# Side-chain edits in a minibinder against ribonuclease P protein component 4

The starting design is a 63-residue minibinder that lays a strand, a loop and two helices against its target, ribonuclease P protein component 4.

Target sequence: MTDEAAIARERIERLESLAREAVQAGNEARARSYVRRARRVAERHRLRLPRSFERSTCDACDTYLLHGHNARSRTQSGHVVITCDCGAQSRYPYD

Starting binder sequence: MRVDLPNGFFAMVLPDGSFNLKSEKDPKAGISMAEFIRGNSKREFKANIRRIEAAIRALRAAQ

Predicted structure:
Amino acid sequence: MTDEAAIARERIERLESLAREAVQAGNEARARSYVRRARRVAERHRLRLPRSFERSTCDACDTYLLHGHNARSRTQSGHVVITCDCGAQSRYPYD
Amino acid sequence: MRVDLPNGFFAMVLPDGSFNLKSEKDPKAGISMAEFIRGNSKREFKANIRRIEAAIRALRAAQ
């Protein structure tokens, strides 16, 4: 009964791994394709992406964010600000 | 401009005051912020960011 959900979660985890590898290889188009596919799998099975995966994606361009490849960080006003190469920003409080 | 952090992490601080987070396990791979947060307690996360801020201040003071 719940085997379908477990299989879907495994597919989502594999797609995250593939997206990460694609960014590491410099293939942003492929990374975005994997992220978009993972979102579709989750939607089909009424699952949410793991929080870590969702927080590692860019809401604007759908890439998988990796420091030193397509993302960089700075501090501002008690937050860490992560900037995607596409220009979109995410903020994480630490103070 | 390397800042050593606990739990197998480090940061590379750049001249413009930005930084990149890395793992000792696979430094070339890079990490996401979510991976860094998951690998550290809330207290450690705050302390690590403060270490990075201090390094940025020191770098800017030397210029």

Every structure and binding effect described here is a computational prediction, not a measurement.

On the binder's third strand, F19 pairs backbone to backbone with target S73, while N20 and L21 rest against target H67. The following loop hydrogen bonds to target R20, Q24, S56, H67 and H69. The first helix sets M33 against target H67, V80, I82 and Y92, and the second covers target Y94 and D95. Each design below is made from the best so far, called the working design.

Design 1. The edit is S to T at position 32, where the loop serine hydrogen bonds to target S56. The model says this strengthens the interface, and the edit is kept. T32 packs against target S56 and Y64, so its extra methyl group probably adds useful contact surface.

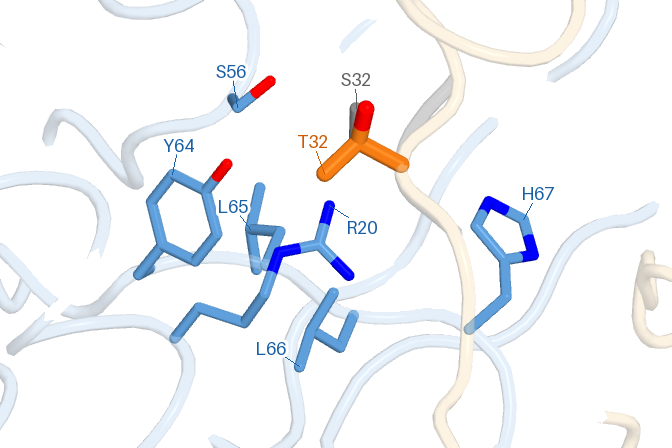
S to T at position 32, with the old side chain gray, the new one orange, and target R20, S56, Y64, L65, L66 and H67 blue. The close-ups each come from a single predicted structure, whose polar contacts are dashed; only those that persist from model to model count as bonds in the text.

Design 2. The edit is L to S at position 21, where the strand leucine rests on target H67. Were the binder to take it on, the predicted result would be a large loss of binding, so L21 stays. Serine only grazes H67 and seems too small and polar to cover the histidine ring.

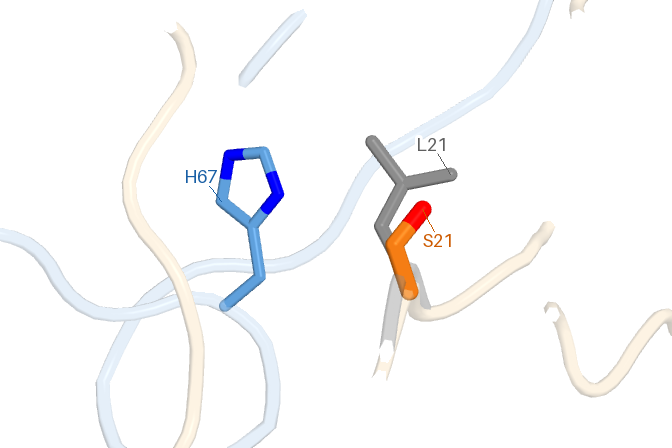
L to S at position 21, beside target H67.

Design 3. The edit is A to N at position 29, where the loop alanine makes backbone hydrogen bonds to target Q24 and H69. This binder far outperforms the working design in predicted binding and replaces it. N29 packs against Q24 and hydrogen bonds to H69, while binder N20 and I31 gain contacts with target H67. The longer side chain likely anchors the loop by engaging both Q24 and H69.

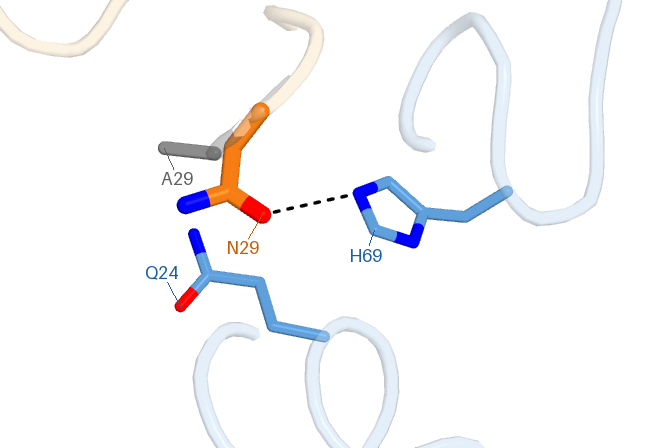
A to N at position 29, with target Q24 and H69.

Design 4. The edit is N to M at position 20, where the strand asparagine touches target H67 and G68 and hydrogen bonds to the G68 backbone. Carrying methionine, the binder is impaired in predicted binding, and N20 stays. M20 keeps only the packing against G68. It has no amide to bond with the backbone there, which may explain the decline.

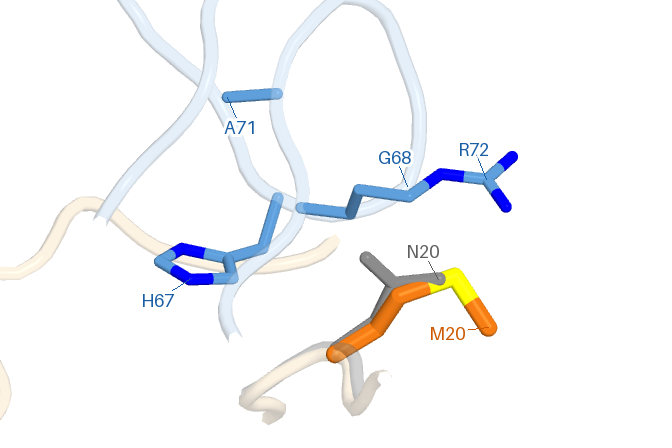
N to M at position 20, near target H67, G68, A71 and R72.

Design 5. The edit is R to K at position 43, a second-helix site with no lasting target contact. The model says the interface is about as strong as before, and the working design stands. Lysine makes no lasting contact either, and it preserves the positive charge.

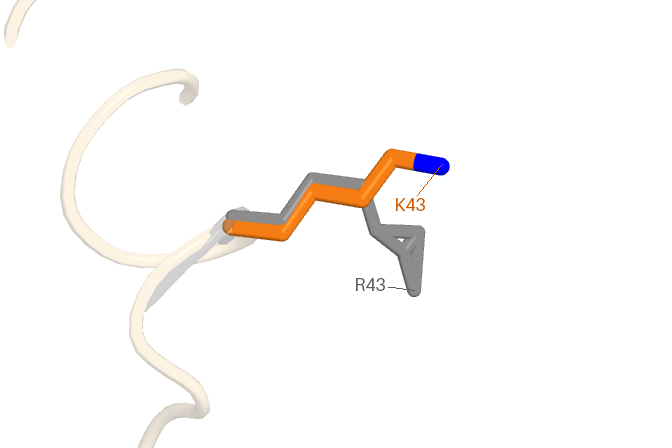
R to K at position 43, with no target residue near enough to draw.

Design 6. The edits are N to A at position 29 and A to E at position 58. N29 engages target Q24 and H69, whereas A58, on the second helix, is outside the interface. Adopting both would bring a large predicted loss of binding, so neither is kept. A29 falls back on backbone hydrogen bonds, several contacts with target H67 disappear, and E58 finds no partner. Design 3 points to position 29 as the likely cause, though E58 is not tested alone.

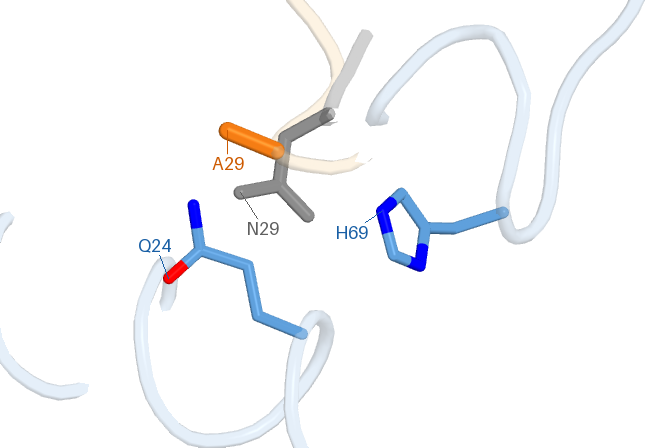
N to A at position 29, with target Q24 and H69.

Design 7. The edits are F to N at position 19 and R to Y at position 38. F19 lies against target S73 and R74, while R38, on the first helix, brushes target S52. This binder falls far below the working design in predicted binding and is set aside. N19 adds hydrogen bonds to S73 but leaves R74, and Y38 meets S52 and bonds to target R55. Bonds from the binder's loop to target H67 and H69 are lost. The new polar contacts apparently fail to repay these losses, but neither edit can be singled out.

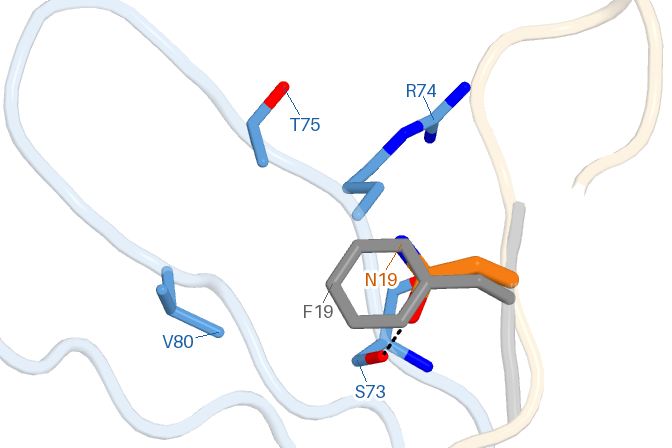
F to N at position 19, near target S73, R74, T75 and V80.

Design 8. The edit is F to M at position 19, replacing the ring that lies along target S73 and R74. Carrying it, the binder is essentially unchanged in predicted binding, and F19 stays. Methionine preserves both the backbone pairing and the packing, which suggests that an aromatic ring is unnecessary here.

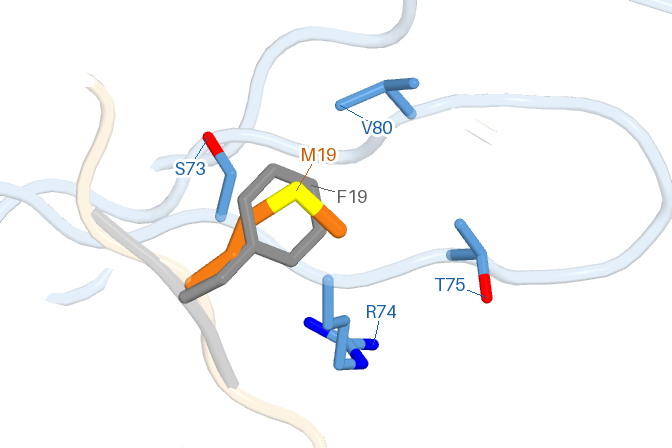
F to M at position 19, near target S73, R74, T75 and V80.

Design 9. The edit is I to E at position 31, a loop residue whose backbone hydrogen bonds to target H67. The model says this greatly weakens the interface, so I31 stays. E31 retains those bonds and forms a salt bridge with target R20, but binder E35 loses its own bridge to that arginine. The edit probably just trades one bridge for another while placing a charge where a hydrophobic group fits better.

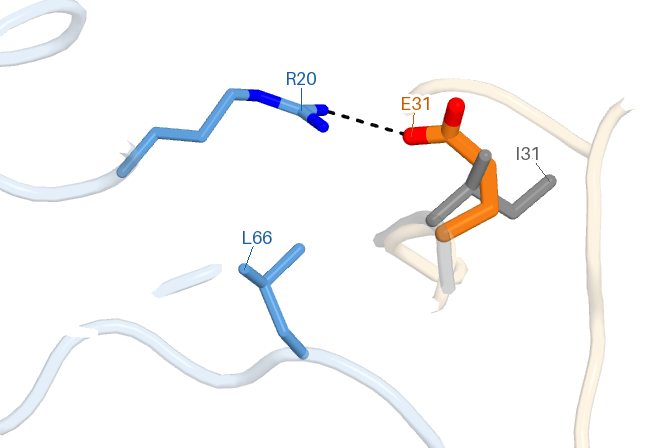
I to E at position 31, with target R20 and L66.

Design 10. The edits are D to G at position 26, in the loop, and R to G at position 38. The old residues only skim target Q24 and S52, respectively. Were the binder to take on both, predicted binding would drop steeply, and they are discarded. Neither glycine holds a contact, and binder N29 loses its grip on target Q24 and H69. Glycine's flexibility may loosen the loop, the first helix or both.

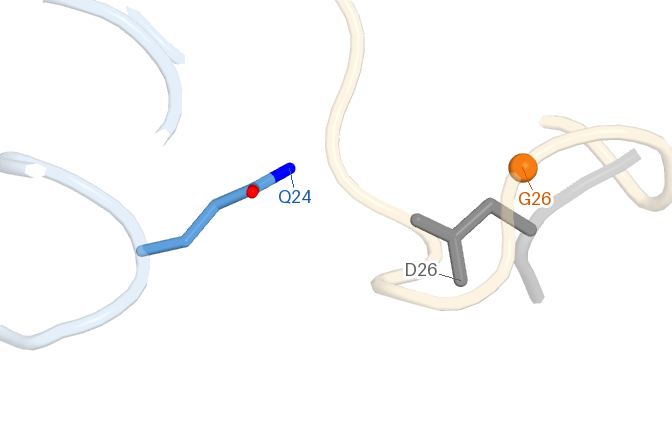
D to G at position 26, near target Q24.

Design 11. The edit is I to V at position 31, shortening the residue whose backbone bonds to target H67. This binder underperforms the working design in predicted binding by a wide margin and is dropped. The backbone bonds persist, although binder M33 slips off target V80. The contacts do not explain so large an effect; isoleucine's extra carbon may fill space near target L66.

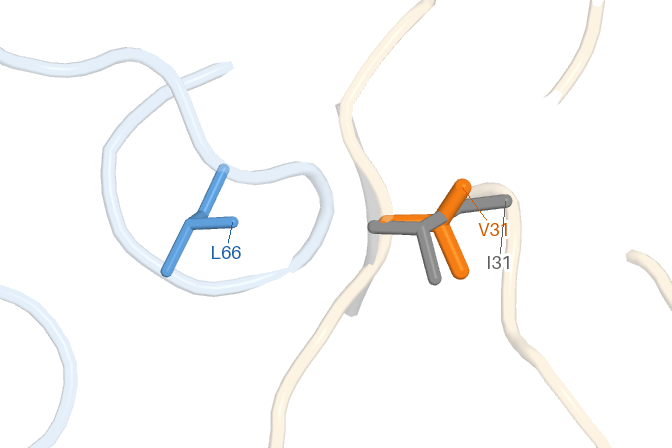
I to V at position 31, beside target L66.

Design 12. The edits are N to D at position 29 and R to K at position 38. N29 engages target Q24 and H69, and R38 lightly touches target S52. Carrying both, the binder is severely impaired in predicted binding, so neither is kept. D29 still meets Q24 but bonds to H69 only through its backbone, K38 has no stable contact, and binder I31 loses a bond to target H67. Aspartate may be a poor substitute for the neutral amide, though the lysine could also contribute.

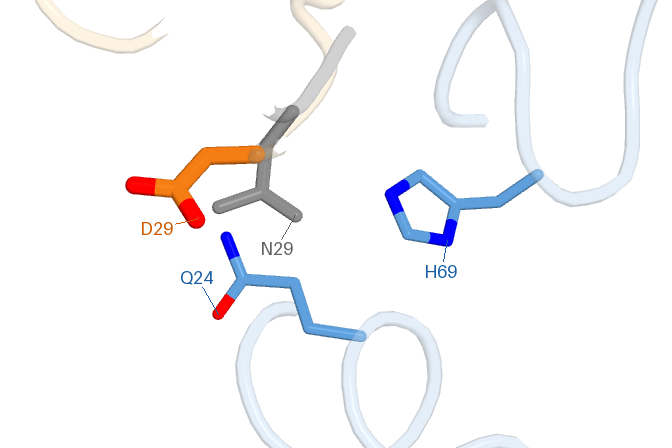
N to D at position 29, with target Q24 and H69.

Design 13. The edit is F to I at position 19, where phenylalanine contacts target S73 and R74. The model says this leaves the interface intact, and F19 stays. Isoleucine makes the same contacts. Together with design 8, this suggests that the site accepts sizeable hydrophobic side chains of varied shape.

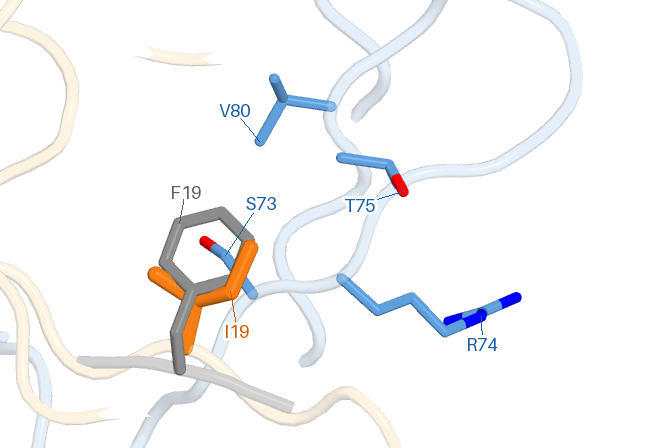
F to I at position 19, near target S73, R74, T75 and V80.

Design 14. The edits are P to S at position 6, on the first strand, and K to Y at position 22, on the third. Neither old residue keeps contact with the target. Taking on both brings a predicted improvement in binding, and this becomes the working design. S6 remains outside the interface, Y22 grazes target G68, and binder N20 gains packing against target R72. Both edits could steady the binder's strands, since proline lacks a backbone NH and tyrosine favors strands, but their effects cannot be separated.

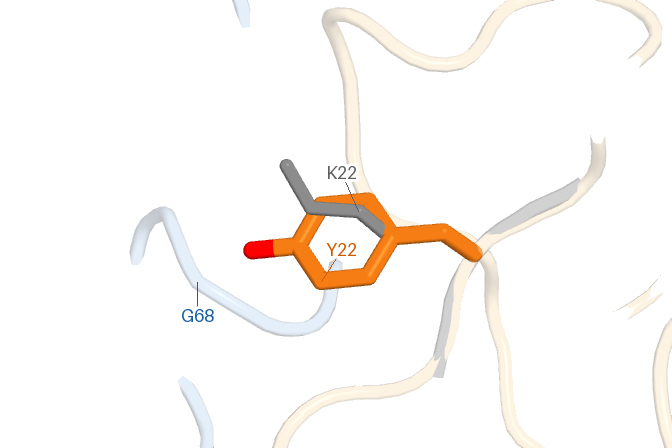
K to Y at position 22, near target G68.

Design 15. The edit is A to E at position 34, where the first-helix alanine sits against target S52. This binder roughly matches the working design in predicted binding, and A34 stays. E34 adds packing with target R55 and a hydrogen bond to target Y92, while binder R38 loses a hydrogen bond to target S52 and binder M33 shifts its packing. Gains and losses plausibly cancel.

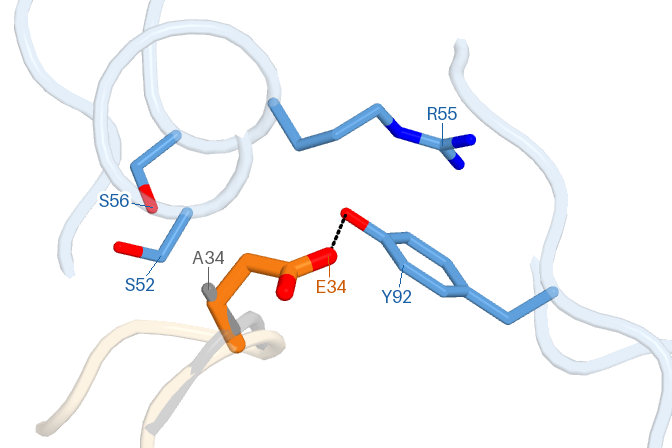
A to E at position 34, with target S52, R55, S56 and Y92.

Design 16. The edit is L to R at position 21, replacing the leucine that covers target H67. Carrying arginine, the binder is heavily impaired in predicted binding, so L21 stays. R21 scarcely meets H67, and binder N29 and I31 lose bonds to target H69 and H67, respectively. Since small serine also fares poorly, the site probably needs a hydrophobic fit that length alone cannot supply.

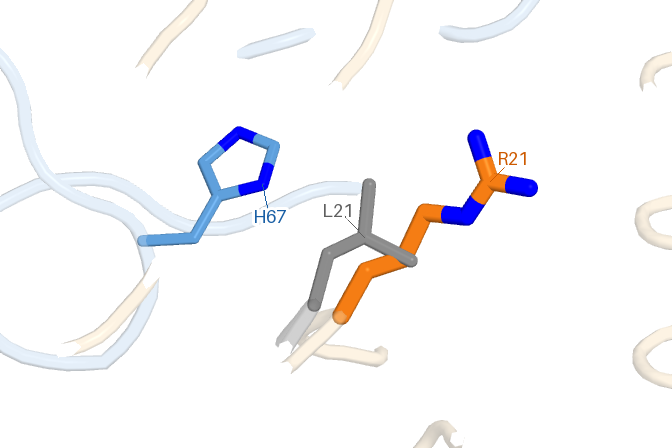
L to R at position 21, beside target H67.

Design 17. The edit is N to F at position 29, where asparagine packs against target Q24 and bonds to target H69. The model says the interface holds at about the same strength, and N29 stays. F29 lies against both residues, so ring packing can apparently stand in for the hydrogen bond.

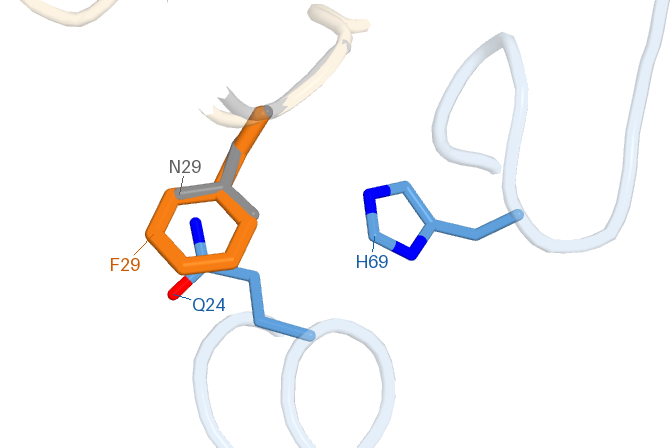
N to F at position 29, with target Q24 and H69.

The best overall is design 14, which carries S to T at position 32, A to N at position 29, P to S at position 6 and K to Y at position 22. Its predicted binding is far better than that of the starting design, and its interface is modelled with confidence.

Final binder sequence: MRVDLSNGFFAMVLPDGSFNLYSEKDPKNGITMAEFIRGNSKREFKANIRRIEAAIRALRAAQ

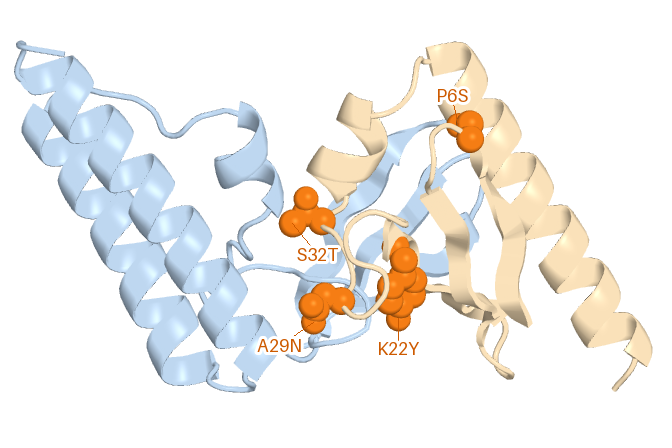
The final complex, with the target pale blue, the binder pale orange, and side chains that differ from the start as orange spheres.

Against this target, the predictions favor a binder that holds the target loop from H67 to H69 closely. That means leucine at binder position 21 against target H67, asparagine at 20 bonding to target G68, and isoleucine at 31. Position 29 does best with a neutral side chain that reaches both target Q24 and H69, as asparagine and phenylalanine do. Position 19 accepts phenylalanine, methionine or isoleucine, threonine is preferred to serine at 32, and binder S6 and Y22 are favored as a pair.

The helices supply the rest of the modelled interface, largely through residues not varied here. Binder M33, I37, F45 and I49 cover the hydrophobic surface of target V80, I82, Y92 and Y94. Binder E35 pairs with target R20, binder K46 and R50 with target D95, and binder E53 with target Y94.

The predictions disfavor serine or arginine at 21, valine or glutamate at 31, methionine at 20 and alanine at 29. Asparagine at 19, glycine at 26 and aspartate at 29 are also suspect, but each appears only alongside a replacement of binder R38, which may share the blame. Added polar contacts bring no predicted gain where they come at the expense of existing ones.